The target is an EthD family reductase from Nitriliruptoria.

Target sequence: MQSERPPDEAAPEGDVMARFVALYPKPDDVEAFDEYYRTTHLPIAKSWPGMTAYTVTRFSATPRGTEAPYYLMAVAEWQTDEEMAAALRSDAGVASARDAKMMASQFGVTPTMMLGDVF

Starting minibinder sequence: VNSFTTKKIIALEVYLIMLLDELEQTKNDPDLTPEEKEKAVEEIEEEIREVREELKRAKEEAAQ

The predicted pose of the binder on its target:
């Protein structure tokens, strides 16, 4: 068992500080995109070092029942900006970015990517 | 250094890595004519110069 390092003077809640978000528009061929994402892109992204969480959400509609402006959102989380930066600069980070470019070529979708932190 | 400045520096550093990777792929792309390759390389190199200048400014801001 690896014990968690005690936080500075505090409990471990609130440890996630940094986030990377990718938002993909809807591809014309969602079945092919989903299969590629699940079998090829997702394993690469999950190899990013140091993540505390990685979550993928597919969207279908707005609360008004209209088409969602994005089809798929990926969120990766780290405890610090430094750990996020290290992951994004790593071989796994570069491989993820190359694969996103391949998906743009193959499926016609380019993700909108943003860095943020917990509010 | 505040969080927005830190995130901007991180984003620019990652973008620079991506541009350098794209530059190398473009130089080695067998499907481009020499003229297409030269134009694409010049455009990527210009973006790299702009990103490096922006990164320099962001790092200077973080040091204040």
């Amino acid at each position: 068992m690896q014990s968690e390092r005690p936080p500075d003077e505090a409990a471990p809640e609130g440890d996630v500080m940094a986030r990377f978000v990718a938002l993909y528009p809807k591809p014309d061929d969602v079945e092919a995109f989903d299969e590629y994402y699940r079998t090829t892109h997702l394993p690469i992204a999950k190899s990013w070092p140091g993540m505390t969480a990685y979550t993928v959400t597919r969207f279908s509609a707005t609360p008004r029942g209209t088409e969602a402006p994005y089809y798929l959102m990926a969120v990766a989380e780290w405890q610090t900006d430094e750990e996020m930066a290290a992951a994004l600069r790593s071989d796994a980070g570069v491989a993820s970015a190359r694969d996103a470019k391949m998906m743009a070529s193959q499926f016609g979708v380019t993700p909108t990517m943003m860095l943020g932190d917990v509010f | 250094v505040n969080s927005f400045t830190t995130k901007k520096i991180i984003a620019l550093e990652v973008y620079l890595i991506m541009l350098l990777d794209e530059l190398e792929q473009t130089k080695n792309d067998p499907d481009l004519t020499p003229e297409e390759k030269e134009k694409a390389v010049e455009e990527i190199e210009e973006e790299i110069r702009e990103v490096r200048e922006e990164l320099k400014r962001a790092k200077e801001e973080a040091a204040q």

All structures and binding outcomes here are computed, not measured.

Problem 1. What are the binder mutations aspartate 21 to asparagine and glutamine 25 to alanine likely to do to binding?

Solution. Likely diminish it, so the starting design remains the incumbent. On the binder's first helix, Asp21 forms a salt bridge with target Arg98, which Gln25 grazes. The mutant cannot be placed reliably, but losing the charge that pairs with Arg98 is a plausible cause.

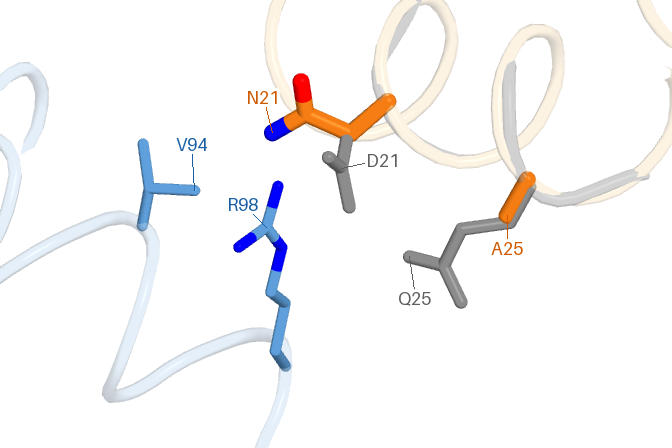
Aspartate 21 to asparagine and glutamine 25 to alanine, overlaid on the incumbent's pose, with old side chains gray, new ones orange, and target Val94 and Arg98 blue. Only one of the repeated predictions is pictured each time, with dashes for its possible hydrogen bonds; the text follows the consensus of the predictions, so the two can differ.

Problem 2. Before I order serine 3 to lysine, alanine 11 to isoleucine and glutamate 22 to aspartate, do they hurt binding?

Solution. Yes, predicted binding suffers, and the pose becomes uncertain. Binder Ser3 hydrogen-bonds to target Asp117, Ala11 skims target Leu115, and Glu22 pairs with target Lys101. Isoleucine may crowd its neighbor, or the shorter aspartate may fall short of its partner.

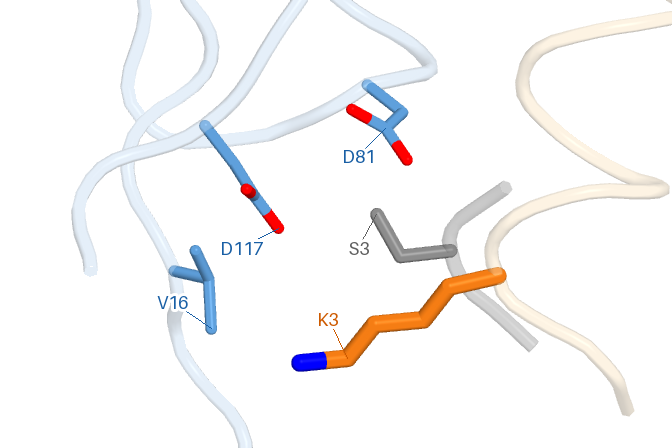
Serine 3 to lysine, with target Val16, Asp81 and Asp117.

Problem 3. Do lysine 7 to serine, glutamate 13 to tyrosine and methionine 18 to histidine make a tighter or looser binder than the incumbent?

Solution. Much looser, by prediction, with no dependable pose. Binder Lys7 lies against target Asp81, Met84, Leu115, Gly116 and Asp117, bridging both acids, which a short, neutral serine cannot do. The binder also gives up Glu13's salt bridge to target Arg89 and replaces the methionine resting on target Ala97.

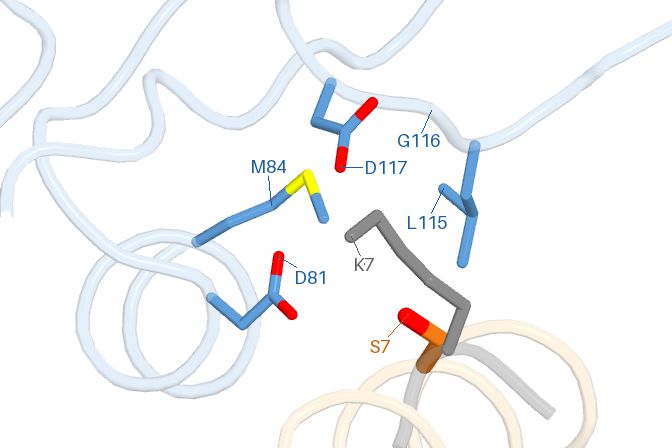
Lysine 7 to serine, with target Asp81, Met84, Leu115, Gly116 and Asp117.

Problem 4. What are lysine 7 to asparagine and glutamate 13 to tryptophan likely to do to binding?

Solution. Likely diminish it greatly. No convincing complex emerges, perhaps because neutral replacements forfeit the salt bridges to target Asp81, Asp117 and Arg89.

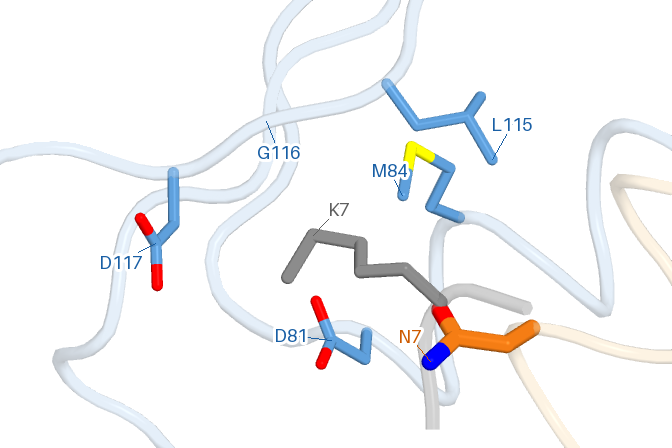
Lysine 7 to asparagine, with target Asp81, Met84, Leu115, Gly116 and Asp117.

Problem 5. Would lysine 7 to leucine, glutamate 13 to aspartate and glutamate 22 to tyrosine hurt binding?

Solution. Yes, binding is expected to suffer. Leucine could mimic lysine's hydrocarbon stem but not its attraction to the target's aspartates, and tyrosine offers target Lys101 no charge. Keeping an acid at binder position 13 may soften the loss, though the pose is too uncertain to tell.

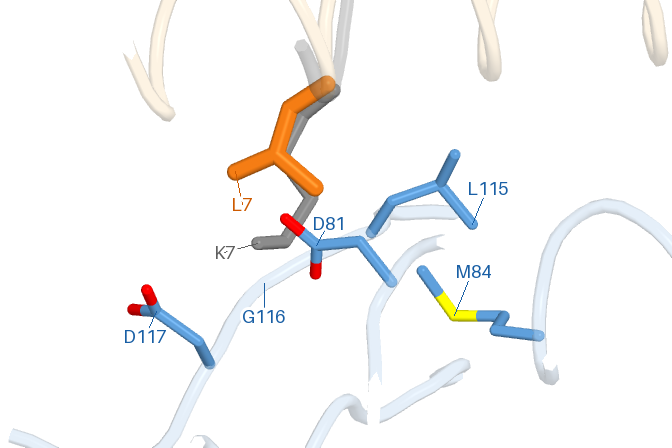
Lysine 7 to leucine, with target Asp81, Met84, Leu115, Gly116 and Asp117.

Problem 6. Is binding tighter or looser with glutamate 13 to tryptophan, glutamate 22 to tyrosine and glutamine 25 to tyrosine?

Solution. Far looser in the model, which finds no settled placement. Bulky aromatics replace the partners of target Arg89 and Lys101 and the glutamine near target Arg98. Binder Lys7 is intact, so it apparently cannot hold the interface alone.

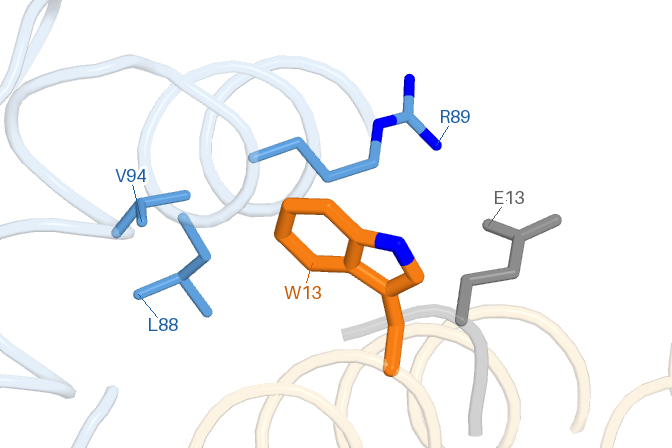
Glutamate 13 to tryptophan, with target Leu88, Arg89 and Val94.

Problem 7. How are alanine 11 to valine, isoleucine 17 to threonine and glutamate 22 to tyrosine likely to affect binding?

Solution. They likely diminish it sharply. Binder Ile17 leans on target Arg89, and threonine offers less nonpolar surface. Valine adds bulk near target Leu115, while tyrosine removes the bridge to target Lys101. Without a trustworthy pose, any of these could be responsible.

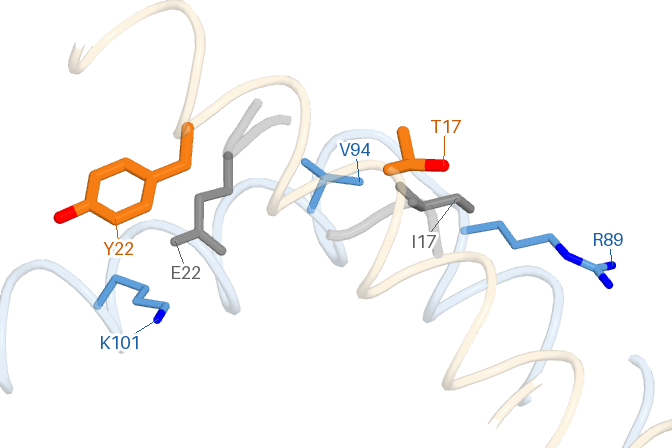
Glutamate 22 to tyrosine and isoleucine 17 to threonine, with target Arg89, Val94 and Lys101.

Problem 8. Before threonine 6 to lysine, tyrosine 15 to glutamate and arginine 52 to alanine go on the order sheet, do they hurt binding?

Solution. No, the prediction is essentially neutral, and the incumbent stays. Binder Lys6 keeps threonine's contact with target Asp81 and adds salt bridges to target Asp15 and Glu82. Binder positions 15 and 52, on the first and second helices, make no lasting target contact before or after. The contacts do not explain why the new bridges bring no gain.

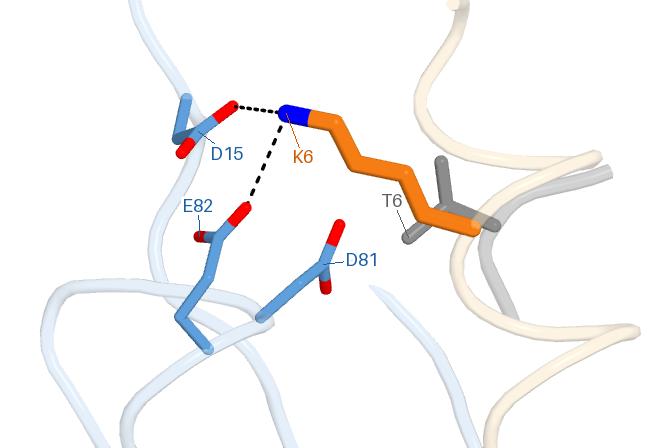
Threonine 6 to lysine, with target Asp15, Asp81 and Glu82.

Problem 9. Do valine 1 to methionine, serine 3 to arginine and threonine 6 to lysine make a tighter or looser binder?

Solution. Much tighter, by prediction, and this design becomes the incumbent. Binder Lys6 rests on target Asp81, as threonine does, but also bridges to it and to target Glu82. Binder Arg3 only brushes target Asp117, giving up serine's hydrogen bond, and position 1, in a loop, stays free of steady contact. Elsewhere, binder Val14 and Gln25 settle against target Arg89 and Arg98 respectively, while binder Lys7 loses its packing against target Asp117 but keeps the salt bridge. Extra positive charge probably suits this acidic patch, although no mutation is tested alone.

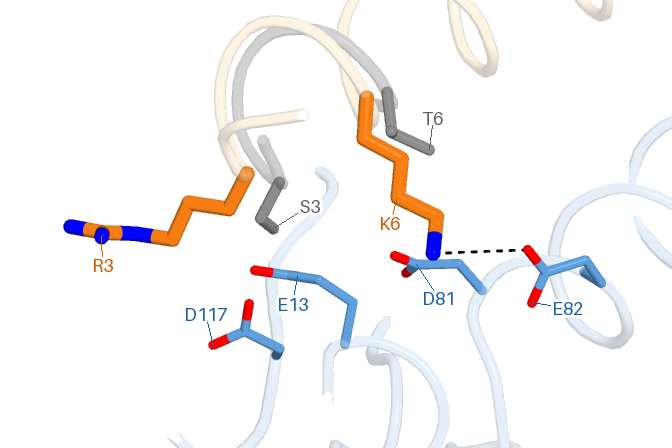
Threonine 6 to lysine and serine 3 to arginine, with target Glu13, Asp81, Glu82 and Asp117.

Problem 10. What are lysine 7 to asparagine, isoleucine 10 to arginine and alanine 11 to serine likely to do to binding?

Solution. Likely diminish it severely, leaving no credible pose. Binder Lys7's bridges disappear, a long charged side chain replaces the isoleucine lying on target Asp81 and Ala85, and serine adds polarity beside target Leu115. Both charge pairing and nonpolar packing probably suffer.

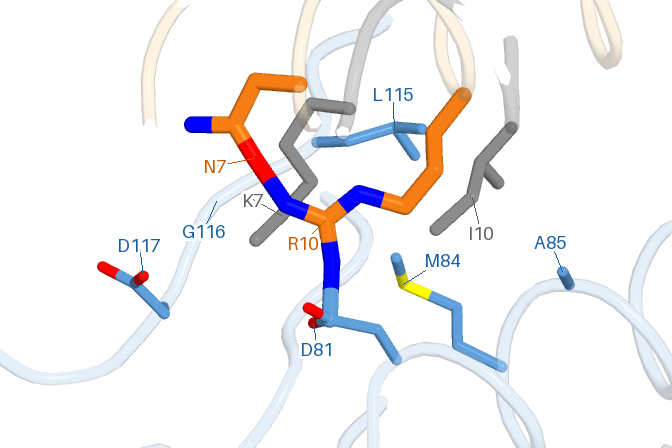
Isoleucine 10 to arginine and lysine 7 to asparagine, with target Asp81, Met84, Ala85, Leu115, Gly116 and Asp117.

Problem 11. Do lysine 6 to tyrosine, lysine 7 to proline and glutamate 22 to leucine hurt binding?

Solution. Yes, predicted binding suffers badly, and the binder's placement is unresolved. The mutations remove salt bridges to target Asp81, Glu82, Asp117 and Lys101. Proline, lacking a backbone amide hydrogen, may also disrupt the helix.

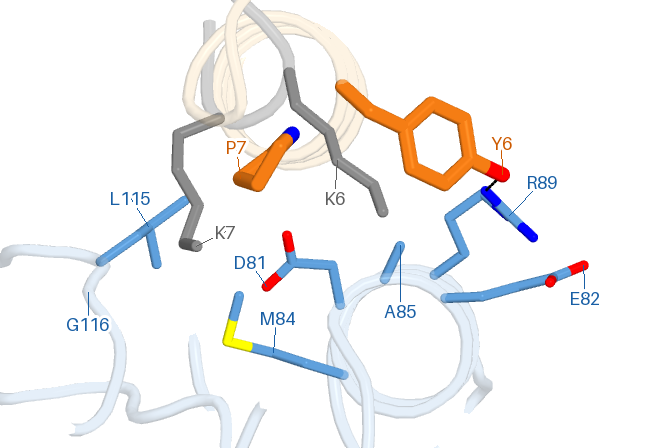
Lysine 7 to proline and lysine 6 to tyrosine, with target Asp81, Glu82, Met84, Ala85, Arg89, Leu115 and Gly116.

Problem 12. Relative to the incumbent, is a design with lysine 6 to arginine and glutamate 13 to proline tighter or looser?

Solution. Far looser, as modelled. Binder Arg6 keeps the bridges to target Asp81 and Glu82, though not lysine's packing, while Pro13 loses the bridge to target Arg89. Binder Val14 also leaves that arginine, and binder Met18 and Asp21 leave target Val94. Losses spread along the helix suggest distortion by proline, but arginine may contribute.

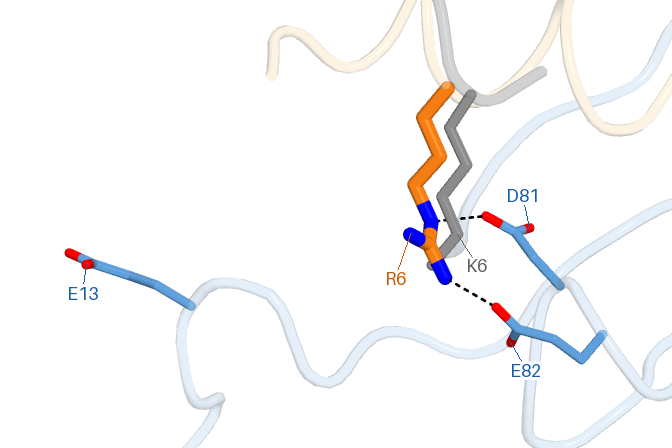
Lysine 6 to arginine, with target Glu13, Asp81 and Glu82.

Problem 13. What are valine 14 to alanine and methionine 18 to asparagine likely to do to binding?

Solution. Likely enhance it, and both pass into the new incumbent. Midway along the first helix, binder Ala14 still touches target Leu88 but releases Arg89, and binder Asn18 still touches target Ala97 but releases Val94. Lost contacts do not explain a gain. Smaller side chains may let the helix seat more comfortably, and alanine favors helices more than valine does.

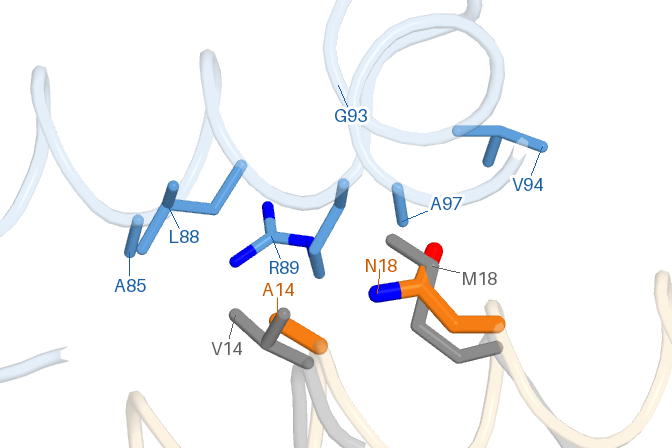
Methionine 18 to asparagine and valine 14 to alanine, with target Ala85, Leu88, Arg89, Gly93, Val94 and Ala97.

Problem 14. Before I order arginine 3 to glutamate and glutamine 25 to asparagine, do they hurt binding?

Solution. Yes, computed binding suffers greatly. Replacing the arginine near target Asp117 puts a negative charge close to both it and target Asp81, where repulsion is likely. The shorter binder Asn25 scarcely reaches target Arg98, against which glutamine rests. New packing between binder Ala11 and target Leu115 does not compensate.

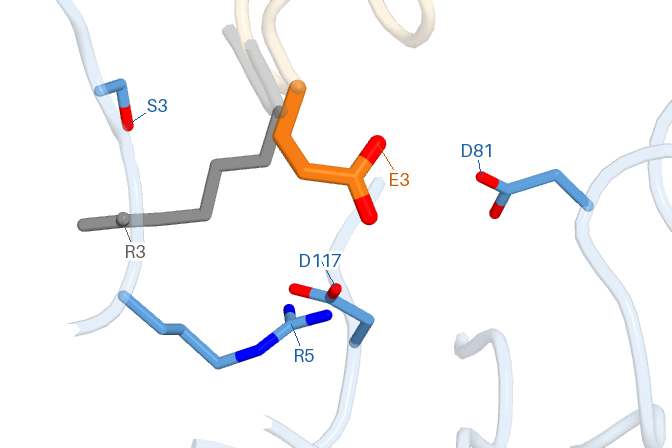
Arginine 3 to glutamate, with target Ser3, Arg5, Asp81 and Asp117.

Problem 15. Is binding tighter or looser with arginine 3 to tyrosine, lysine 7 to glutamate and aspartate 21 to glutamine?

Solution. It is predicted to be much looser, with no reliable pose. The binder loses a positive charge near target Asp117, reverses the charge paired with target Asp81 and Asp117, and neutralizes the partner of target Arg98. Poorer charge matching is the probable cause.

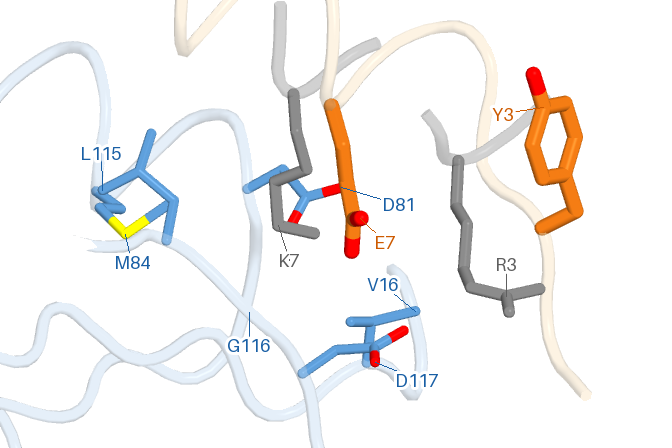
Lysine 7 to glutamate and arginine 3 to tyrosine, with target Val16, Asp81, Met84, Leu115, Gly116 and Asp117.

Problem 16. How are alanine 14 to glycine and aspartate 21 to glutamate likely to affect binding?

Solution. They likely diminish it greatly. Binder Gly14 trades alanine's packing against target Leu88 for glancing contact with Leu88 and Arg89, and may loosen the helix. Binder Glu21 still touches target Val94 but loses the bridge to target Arg98, suggesting that length matters as well as charge. Binder Asn18 also slips off target Ala97.

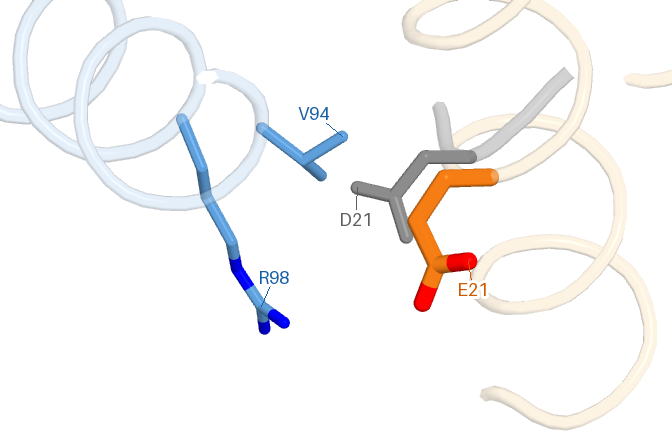
Aspartate 21 to glutamate, with target Val94 and Arg98.

Problem 17. Would arginine 3 to glutamine, glutamate 38 to alanine and glutamate 46 to arginine hurt binding?

Solution. Yes, binding is expected to suffer, though the contacts do not show why. Binder Gln3 grazes target Asp117 just as arginine does, and positions 38 and 46, on the binder's second helix, have no steady target contact in either design. Weaker long-range attraction at position 3 is one possibility.

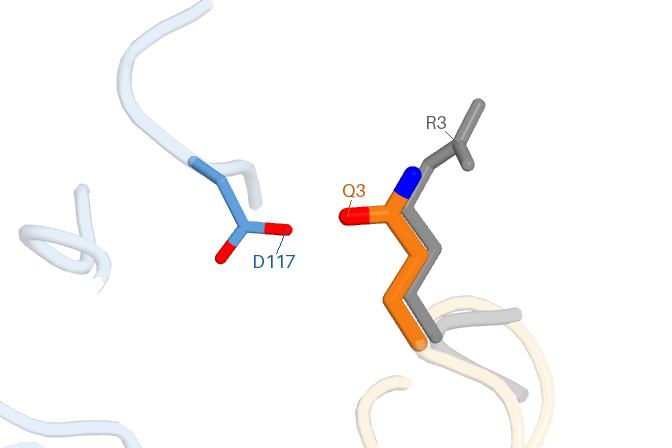
Arginine 3 to glutamine, with target Asp117.

The best design is that of Problem 13, predicted to bind far better than the start. It carries valine 1 to methionine, serine 3 to arginine, threonine 6 to lysine, valine 14 to alanine and methionine 18 to asparagine.

Final sequence: MNRFTKKKIIALEAYLINLLDELEQTKNDPDLTPEEKEKAVEEIEEEIREVREELKRAKEEAAQ

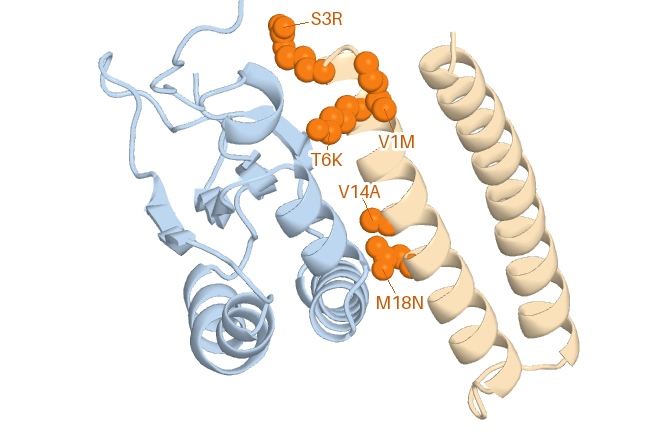
The final complex, with the target pale blue, the binder pale orange and side chains that differ from the start as orange spheres.

The predictions favor a binding helix that is positive at one end and negative at the other. Binder Lys6 and Lys7 engage target Asp81, Glu82 and Asp117, with binder Arg3 nearby. Farther along, binder Asp21 and Glu22 pair with target Arg98 and Lys101, and binder Gln25 rests on that arginine. Between them, the favored design has isoleucines at 10 and 17 against target Ala85, Leu115 and Arg89, and compact Ala14 and Asn18 against target Leu88 and Ala97.

Because every mutation comes in combination, the warnings are inferences. The predictions favor keeping binder Lys7, Glu13, Asp21 and Glu22, although Glu13's original salt bridge is not among the final contacts. They disfavor acids at binder positions 3 and 7, aromatics in place of charged partners, and proline or glycine within the binding helix.